The target was a VapC family toxin from a type II toxin-antitoxin system of Verrucomicrobiaceae, with the sequence: MILLDTDHISALQADGGAARDHLLRKMDASEDQDFAVTVISLEEQMRGWLAEIHGELDFTRQVGGYERLAGLTSFYSHWAVVGYTTKAASQTIQLKKAKVRIGTMDLKIASIAKSLNVLLLTANEKDFGQVPGLRRENWLR

The starting design was a minibinder of 91 residues: MRLSDEEVKRIVRSVIRSFEGRLASGADDPAEVAEDMREEARRELRALSDEPGLLFIVNNRLASLPPDSSAAEYLALVDSGAFDEALRLLR

The predicted pose of the binder on its target:
């Protein structure tokens, strides 16, 4: 199993571009074809669209944000979505005890990947590089 | 080179039909037979197209069925709206 971080998911959702094509070619070439996403990325994207909608005072300008929220249900229906389990929560507690200081959502994503002992695809080297024993790669470049 | 949706489906159906005997046999591990079938589908599509993500999306949809699924169940998936939707998301 290979987990995609939110930045890789966003690249797949884009209308095109070199990063999207590079990621898709890497996925085609991968020996491991078991790709999955986390429920934390779904939460992160939902929170982002809700914040955009709530920041918009003109109701007609909210239409695009609601279209993107509805689009999340269609996109995520095509993926294995990995939940935040008791094992992942235990990893989060251990990482906090180890003084790993990254954002809470990133910490939960790392915890899921560690609890499953799987590769995480992320472009966020700055934060995920701080997580001990986390296997990670960047397929956007 | 980009294959049409119908060309992709025709290739995938042909592979599924070629595995019908092994899928029905019970002599081999169902998970291994299902993986071999997905590998064959990827190989045949790779020979005909360099479209980014085509191999991934076809493999991902076929892998959504239980490994002990019949050829009839795989063929029904290929003819389903879910398969059409997966190809559309790629394109």
């Amino acid at each position: 199993m290979i987990l995609l971080d939110t930045d890789h998911i966003s690249a797949l959702q884009a209308d095109g571009g070199a990063a999207r094509d590079h990621l898709l070619r890497k996925m085609d070439a991968s020996e491991d074809q078991d790709f999955a996403v986390t429920v934390i990325s779904l939460e992160e994207q939902m929170r982002g669209w809700l914040a955009e909608i709530h920041g918009e005072l003109d109701f007609t300008r909210q239409v695009g944000g609601y279209e993107r929220l509805a689009g999340l249900t269609s996109f995520y229906s095509h993926w294995a979505v990995v939940g935040y389990t008791t094992k992942a929560a235990s990893q989060t507690i251990q990482l906090k005890k180890a003084k790993v200081r990254i954002g809470t959502m990133d910490l939960k994503i790392a915890s899921i990947a560690k609890s499953l002992n799987v590769l995480l695809l992320t472009a966020n080297e700055k934060d995920f590089g701080q997580v001990p024993g986390l296997r990670r790669e960047n397929w956007l470049r | 080179m980009r294959l049409s949706d119908e060309e992709v489906k025709r290739i995938v159906r042909s592979v599924i039909r070629s595995f019908e005997g092994r899928l029905a046999s019970g002599a081999d591990d169902p998970a291994e037979v299902a993986e071999d079938m997905r590998e064959e589908a990827r190989r045949e599509l790779r020979a005909l197209s360099d479209e980014p993500g085509l191999l991934f999306i076809v493999n991902n949809r076929l892998a959504s069925l239980p490994p002990d699924s019949s050829a009839a169940e795989y063929l029904a998936l290929v003819d389903s709206g879910a398969f059409d939707e997966a190809l559309r998301l790629l394109r």

The site combined the target's helical residues Leu12, Arg20, Asp21, Leu24, Arg25, Met27, Asp28, Phe75 and His78 with its loop residues Gln33, Phe35 and Trp79. At the outset, a binder loop carrying Asp50, Pro52 and Gly53 lay along the target between Asp21 and Asp28. The binder's helix 3 continued the interface, helix 2 reached target Gln33, and helix 5 met target Arg20 and His78. All structures described here were computed, and the binding outcomes were predictions drawn from them, not measurements. Each candidate was compared with the incumbent, the best design up to that point.

With L54F, predicted binding deteriorated sharply relative to the starting design. Leu54, in binder helix 3, had only grazed target Asp28, and phenylalanine found no steady partner. Helix 5 gained packing, but the backbone hydrogen bonds from binder Asp50 to target Arg25 and from binder Leu55 to target Asp28 disappeared. The ring may have disturbed the seating of the nearby loop.

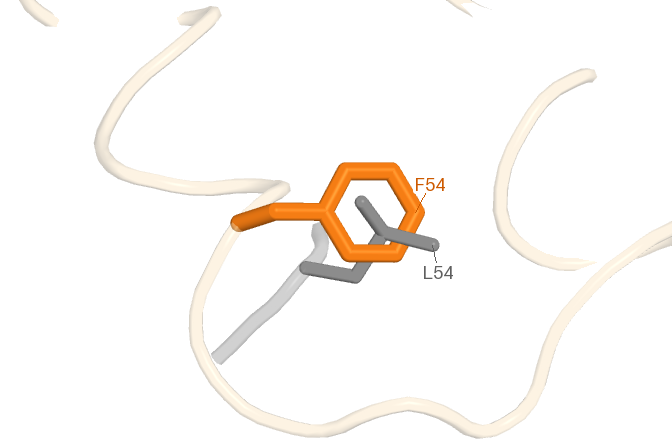
L54F is shown with the old side chain in gray and the new in orange; target residues, blue in other close-ups, are too distant to be drawn. Throughout, dashed lines are the polar contacts of just the one model drawn; a bond that most other predictions lack is treated as absent in the text.

For L90Y, computed affinity was roughly maintained. In binder helix 5, tyrosine kept leucine's backbone hydrogen bond to target Arg20, packed against target Phe75 and hydrogen-bonded to target Trp79. These gains may have been offset as binder Pro52 and Leu89 lost their packing on target Leu24 and His78, respectively. The substitution was not kept.

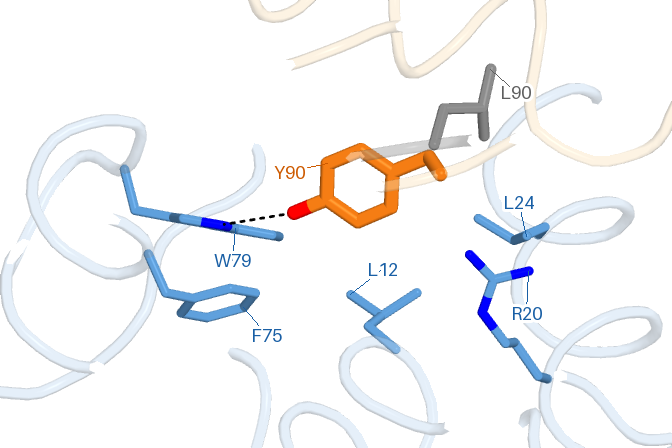
L90Y is shown with target Leu12, Arg20, Leu24, Phe75 and Trp79.

In a word, the predicted effect of R46E was neutral. Arg46, in binder helix 2, had brushed target Asp28, whereas glutamate made no lasting contact. Both the charge reversal and the loss of binder Leu90's backbone hydrogen bond to target Arg20 appeared to be tolerated. The incumbent stood.

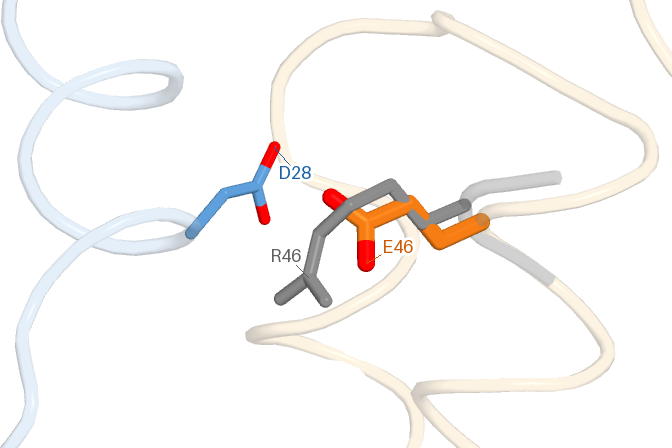
R46E is shown with target Asp28.

R46Q produced no real departure from the incumbent's modelled affinity. Glutamine also gave up the marginal contact with target Asp28, while binder Leu90 gained packing on target Leu24. Positive, negative and uncharged residues had now fared alike, suggesting that charge at position 46 mattered little. Arginine was retained.

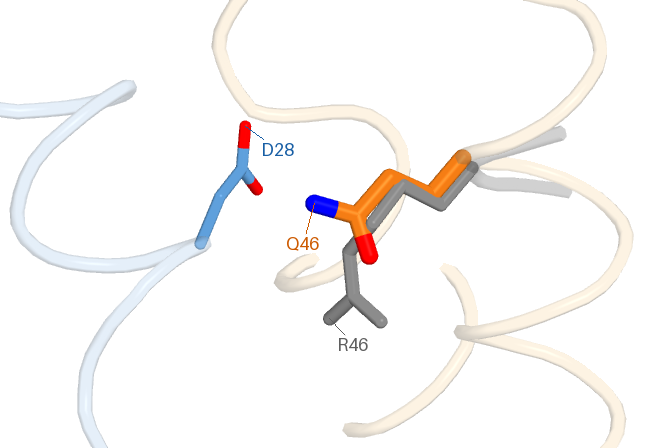
R46Q is shown with target Asp28.

Following L55R, the target was expected to be bound far more weakly. Leu55, in binder helix 3, had packed against target Asp28 and hydrogen-bonded to it through the backbone. Arginine replaced both interactions with a salt bridge, and the binder loop lost contacts with target Asp21 and Arg25. The charge pair and new contacts elsewhere apparently could not compensate for a less well seated loop.

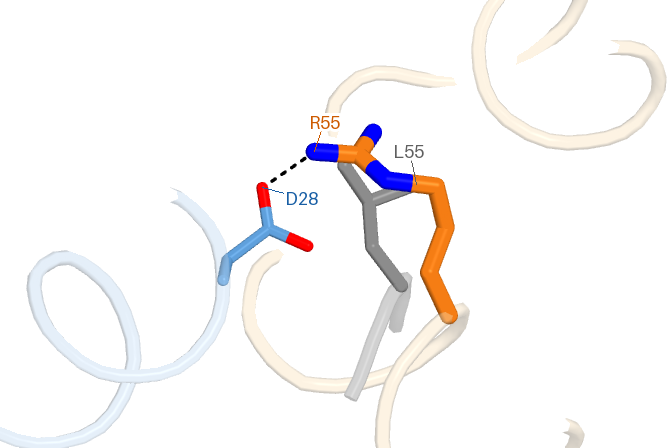
L55R is shown with target Asp28.

Next to the incumbent, the F56W candidate was predicted to bind better. Phe56, in binder helix 3, had rested against target Met27, Phe35 and Trp79, with a backbone hydrogen bond to target Asp28. Tryptophan preserved all of this and reached target Leu24, on which binder Leu90 now packed too. The larger indole probably covered this hydrophobic patch more completely. F56W was carried forward.

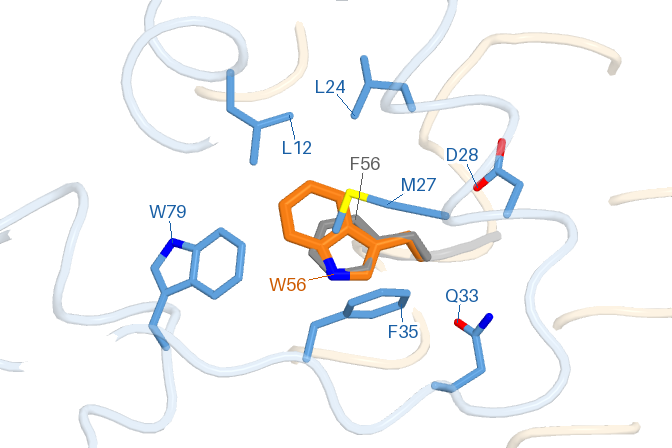
F56W is shown with target residues including Leu24, Met27, Asp28, Phe35 and Trp79.

With R42W, modelled binding fell far below that of the new incumbent. Arg42, in binder helix 2, had packed against target Gln33, but tryptophan merely skimmed target Asp28. A rigid ring may have been unable to follow the path of the flexible arginine, and new hydrogen bonds to target His78 and Arg20 did not rescue the candidate.

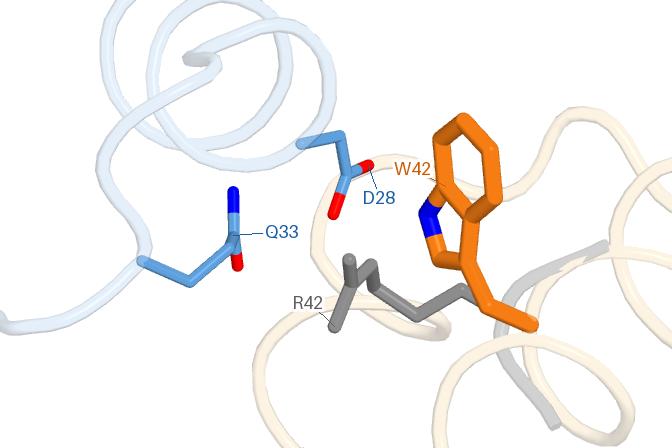
R42W is shown with target Asp28 and Gln33.

For L89F, predicted affinity improved. In the incumbent, Leu89 of binder helix 5 lay against target Phe75 and His78. Phenylalanine kept the first contact, exchanged the second for target Leu12 and added a backbone hydrogen bond to target Arg20. The broader ring plausibly suited these two nonpolar partners. L89F joined F56W in the incumbent.

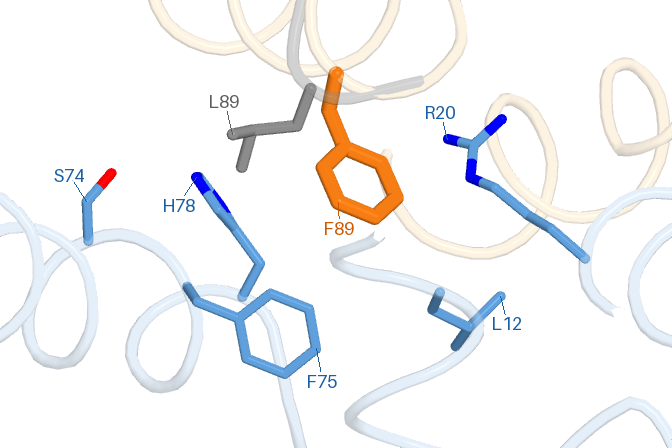
L89F is shown with target Leu12, Arg20, Ser74, Phe75 and His78.

F89M brought a decline in computed affinity. Methionine retained the backbone hydrogen bond to target Arg20 and the packing on target Phe75, but lost target Leu12. Both aliphatic residues examined here had missed that contact, supporting the inference that it underlay phenylalanine's advantage.

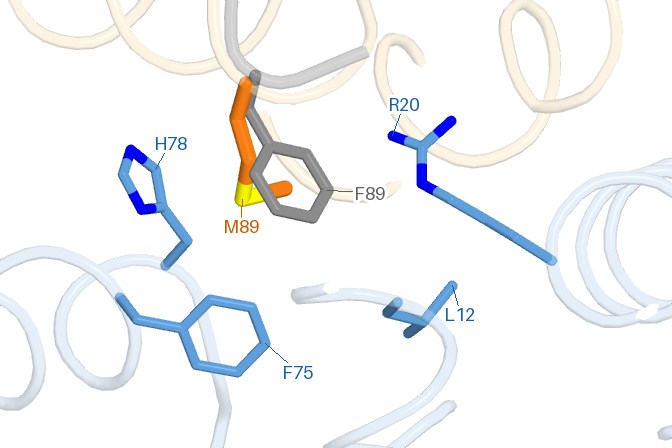
F89M is shown with target Leu12, Arg20, Phe75 and His78.

After L90A, much weaker binding was predicted. Binder Leu90 had packed on target Leu24 and made a backbone hydrogen bond to target Arg20; alanine kept only a faint contact with the latter. Binder Arg61 also lost a hydrogen bond to target His78. Shortening the side chain probably removed hydrophobic support for the end of helix 5.

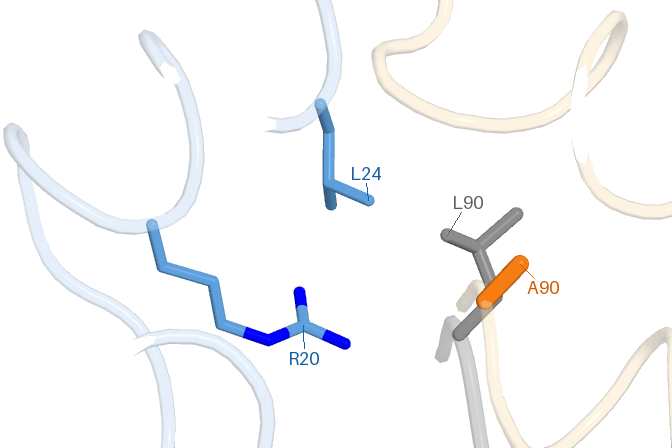
L90A is shown with target Arg20 and Leu24.

Compared with the incumbent, the L90I candidate was expected to bind about equally well. Isoleucine reduced leucine's interactions with target Arg20 and Leu24 to light touches, so the contacts alone did not explain the tolerance. Taken with tyrosine and alanine, it suggested that position 90 needed bulk more than a particular shape. Leucine stayed.

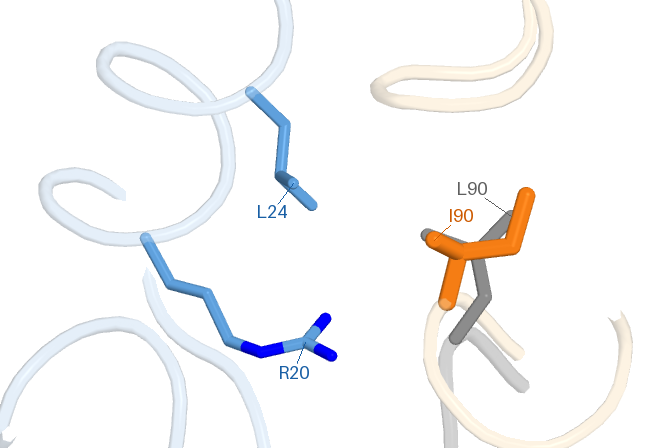
L90I is shown with target Arg20 and Leu24.

With L55F, predicted binding deteriorated. Phenylalanine preserved leucine's packing and backbone hydrogen bond at target Asp28 and also reached target Gln33, but binder Asn59 lost its own contact with that glutamine. The ring seemed to compete with a neighbor for surface that was already covered.

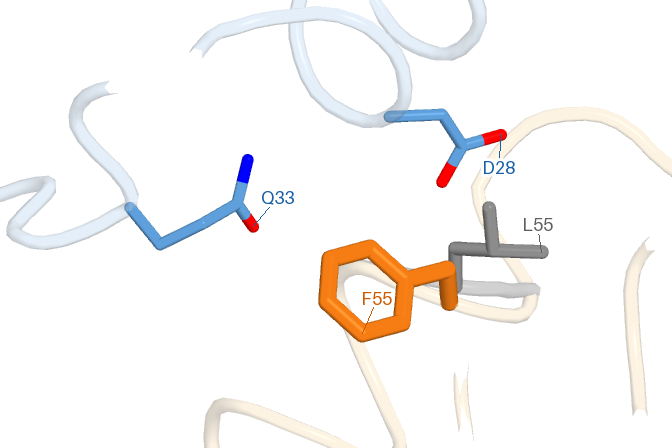
L55F is shown with target Asp28 and Gln33.

When L54F was tried again, now alongside F56W+L89F, computed affinity worsened greatly. Either side chain made only glancing contact with target Asp28. Helix 5 again gained packing, while binder Pro52 lost target Asp21 and Arg25 and binder Trp56 lost target Leu24. In both backgrounds, gains at helix 5 apparently failed to repay losses around the loop.

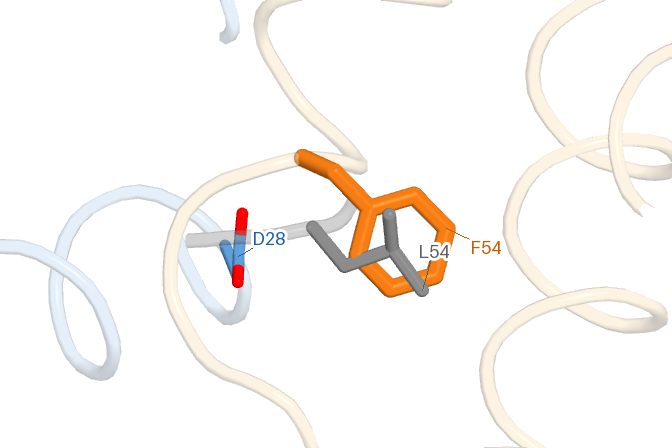
L54F is shown with target Asp28.

The prediction for G53I was, in short, much worse. Gly53, in the binder loop, had made a backbone hydrogen bond to target Asp28. Isoleucine packed on target Leu24 instead, and the binder shifted. Although new contacts formed, binder Pro52, Leu55 and Trp56 each lost an interaction. A branched side chain probably prevented the close approach that glycine allowed.

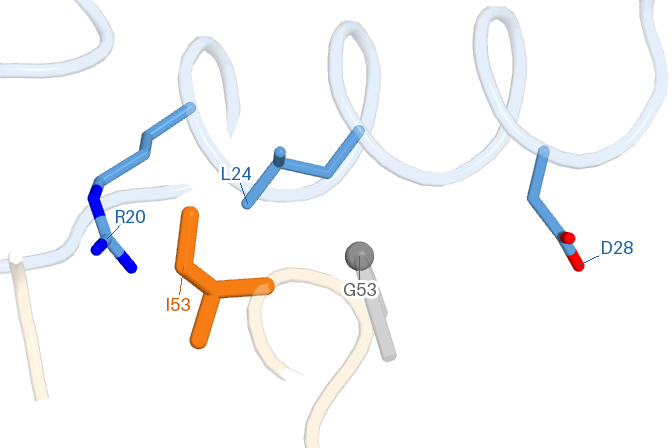
G53I is shown with target Arg20, Leu24 and Asp28.

E51Y caused a steep decline in modelled affinity. Glutamate and tyrosine at this binder loop position both scarcely reached target Asp28. Binder Asp50 gained a salt bridge to target Arg25, and binder Arg61 lost its hydrogen bond to target His78. These changes did not readily account for so large a penalty.

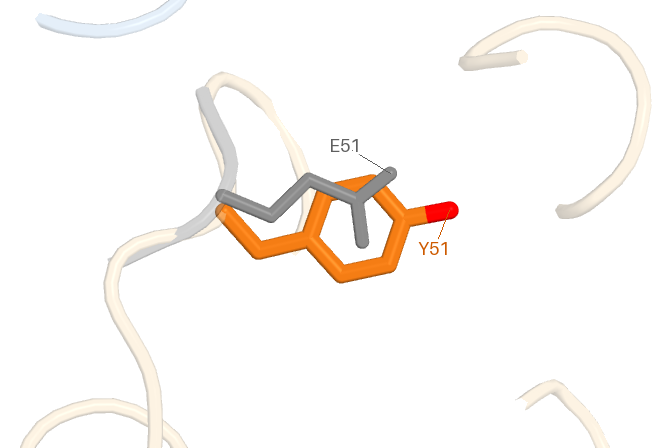
E51Y is shown with no target residue near enough to be drawn.

Following F83I, the target was predicted to be bound more tightly. Neither residue at this position in binder helix 5 made steady contact with the target, and the hydrogen bond from binder Arg61 to target His78 was lost here too. The contacts therefore offered no explanation, although altered packing within the binder was a possibility. F83I was carried forward.

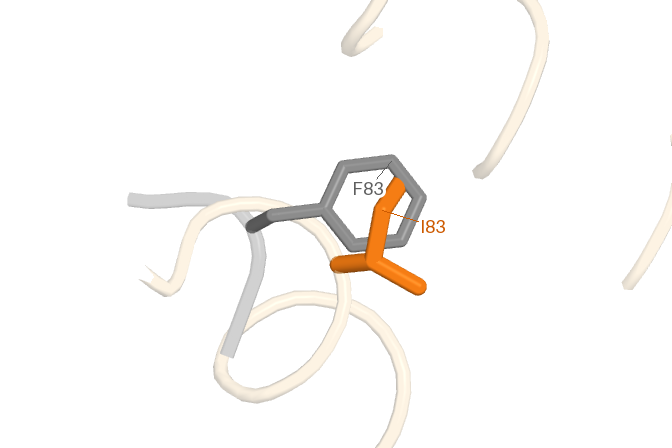
F83I is shown with no target residue near enough to be drawn.

Beside this incumbent, the E85R candidate was expected to bind less well. Glu85, in binder helix 5, by now only brushed target His78, and arginine had no stable partner. Binder Asn60 also lost its hydrogen bond to the backbone of that histidine, so the charge reversal may have acted indirectly.

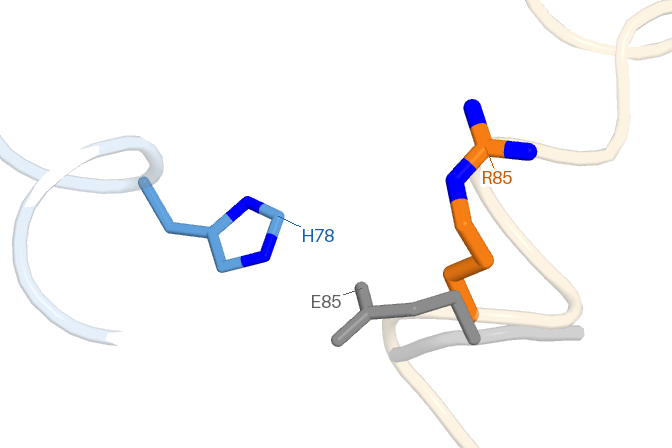
E85R is shown with target His78.

With E51G, computed binding deteriorated severely. Contact with target Asp28 remained marginal, but the adjacent binder Pro52 lost its packing on target Leu24. Since both a large aromatic residue and glycine had fared badly, glutamate may have helped to maintain the loop's conformation or supplied a useful charge.

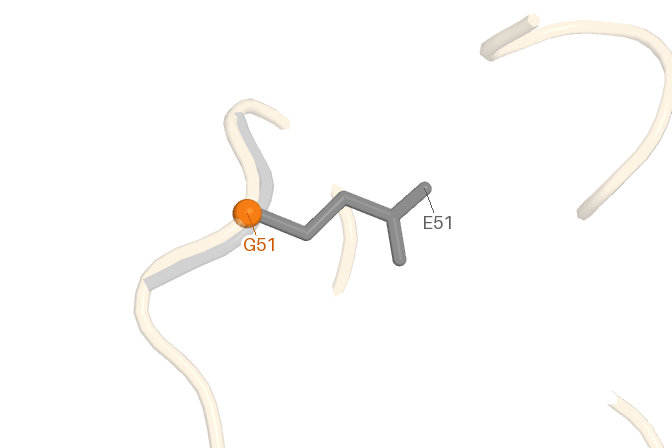
E51G is shown with no target residue near enough to be drawn.

For G53W, predicted affinity was far worse. The candidate could not be placed reliably on the target, so no new contacts could be assigned. As with isoleucine, the likely difficulty was a lack of room where binder Gly53 had hydrogen-bonded to target Asp28.

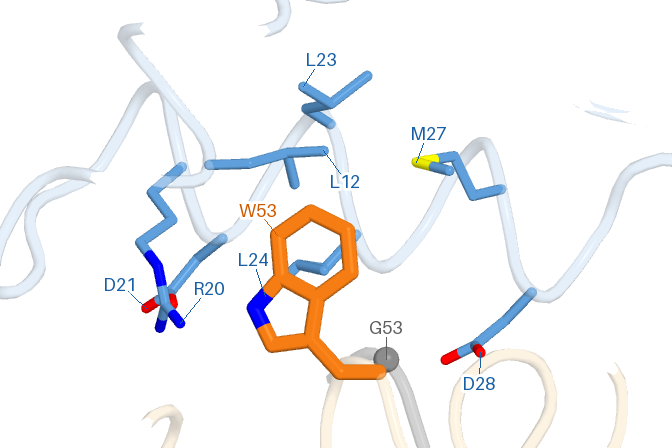
G53W is laid onto the earlier design's pose, with target residues including Arg20, Asp21, Leu24, Met27 and Asp28.

The best design overall was F56W+F83I+L89F, which had a confidently modelled interface and was predicted to bind far better than the starting design. Its sequence was: MRLSDEEVKRIVRSVIRSFEGRLASGADDPAEVAEDMREEARRELRALSDEPGLLWIVNNRLASLPPDSSAAEYLALVDSGAIDEALRFLR

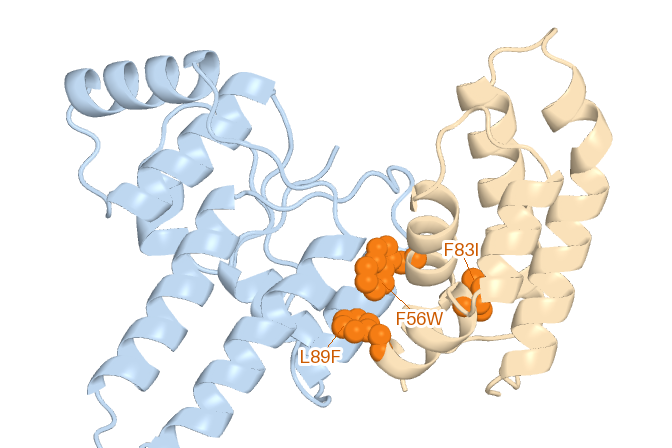
The final complex is shown with the target in pale blue, the binder in pale orange and the side chains that differ from the start as orange spheres.

The predictions favored a binder that covered the target's hydrophobic surface from two helices. Tryptophan at binder position 56 spanned target Leu24, Met27, Phe35 and Trp79, while phenylalanine at 89 joined target Leu12 and Phe75. Binder position 90 called for a substantial side chain near target Arg20 and Leu24, with leucine, isoleucine and tyrosine all serving and alanine falling far short. Isoleucine was preferred to phenylalanine at binder position 83, for reasons the contacts left open.

The predictions also favored preserving the binder's loop and the start of helix 3, where Asp50 and Pro52 engaged target Arg25 and the backbone at positions 53, 55 and 56 hydrogen-bonded to target Asp28. This meant keeping glutamate at 51, glycine at 53 and leucine at 54 and 55. Elsewhere on the binder, arginine was preferred to tryptophan at 42 and glutamate to arginine at 85, whereas position 46 was permissive. The change most consistently disfavored was added bulk in or just after the loop, even when it brought new contacts with the target.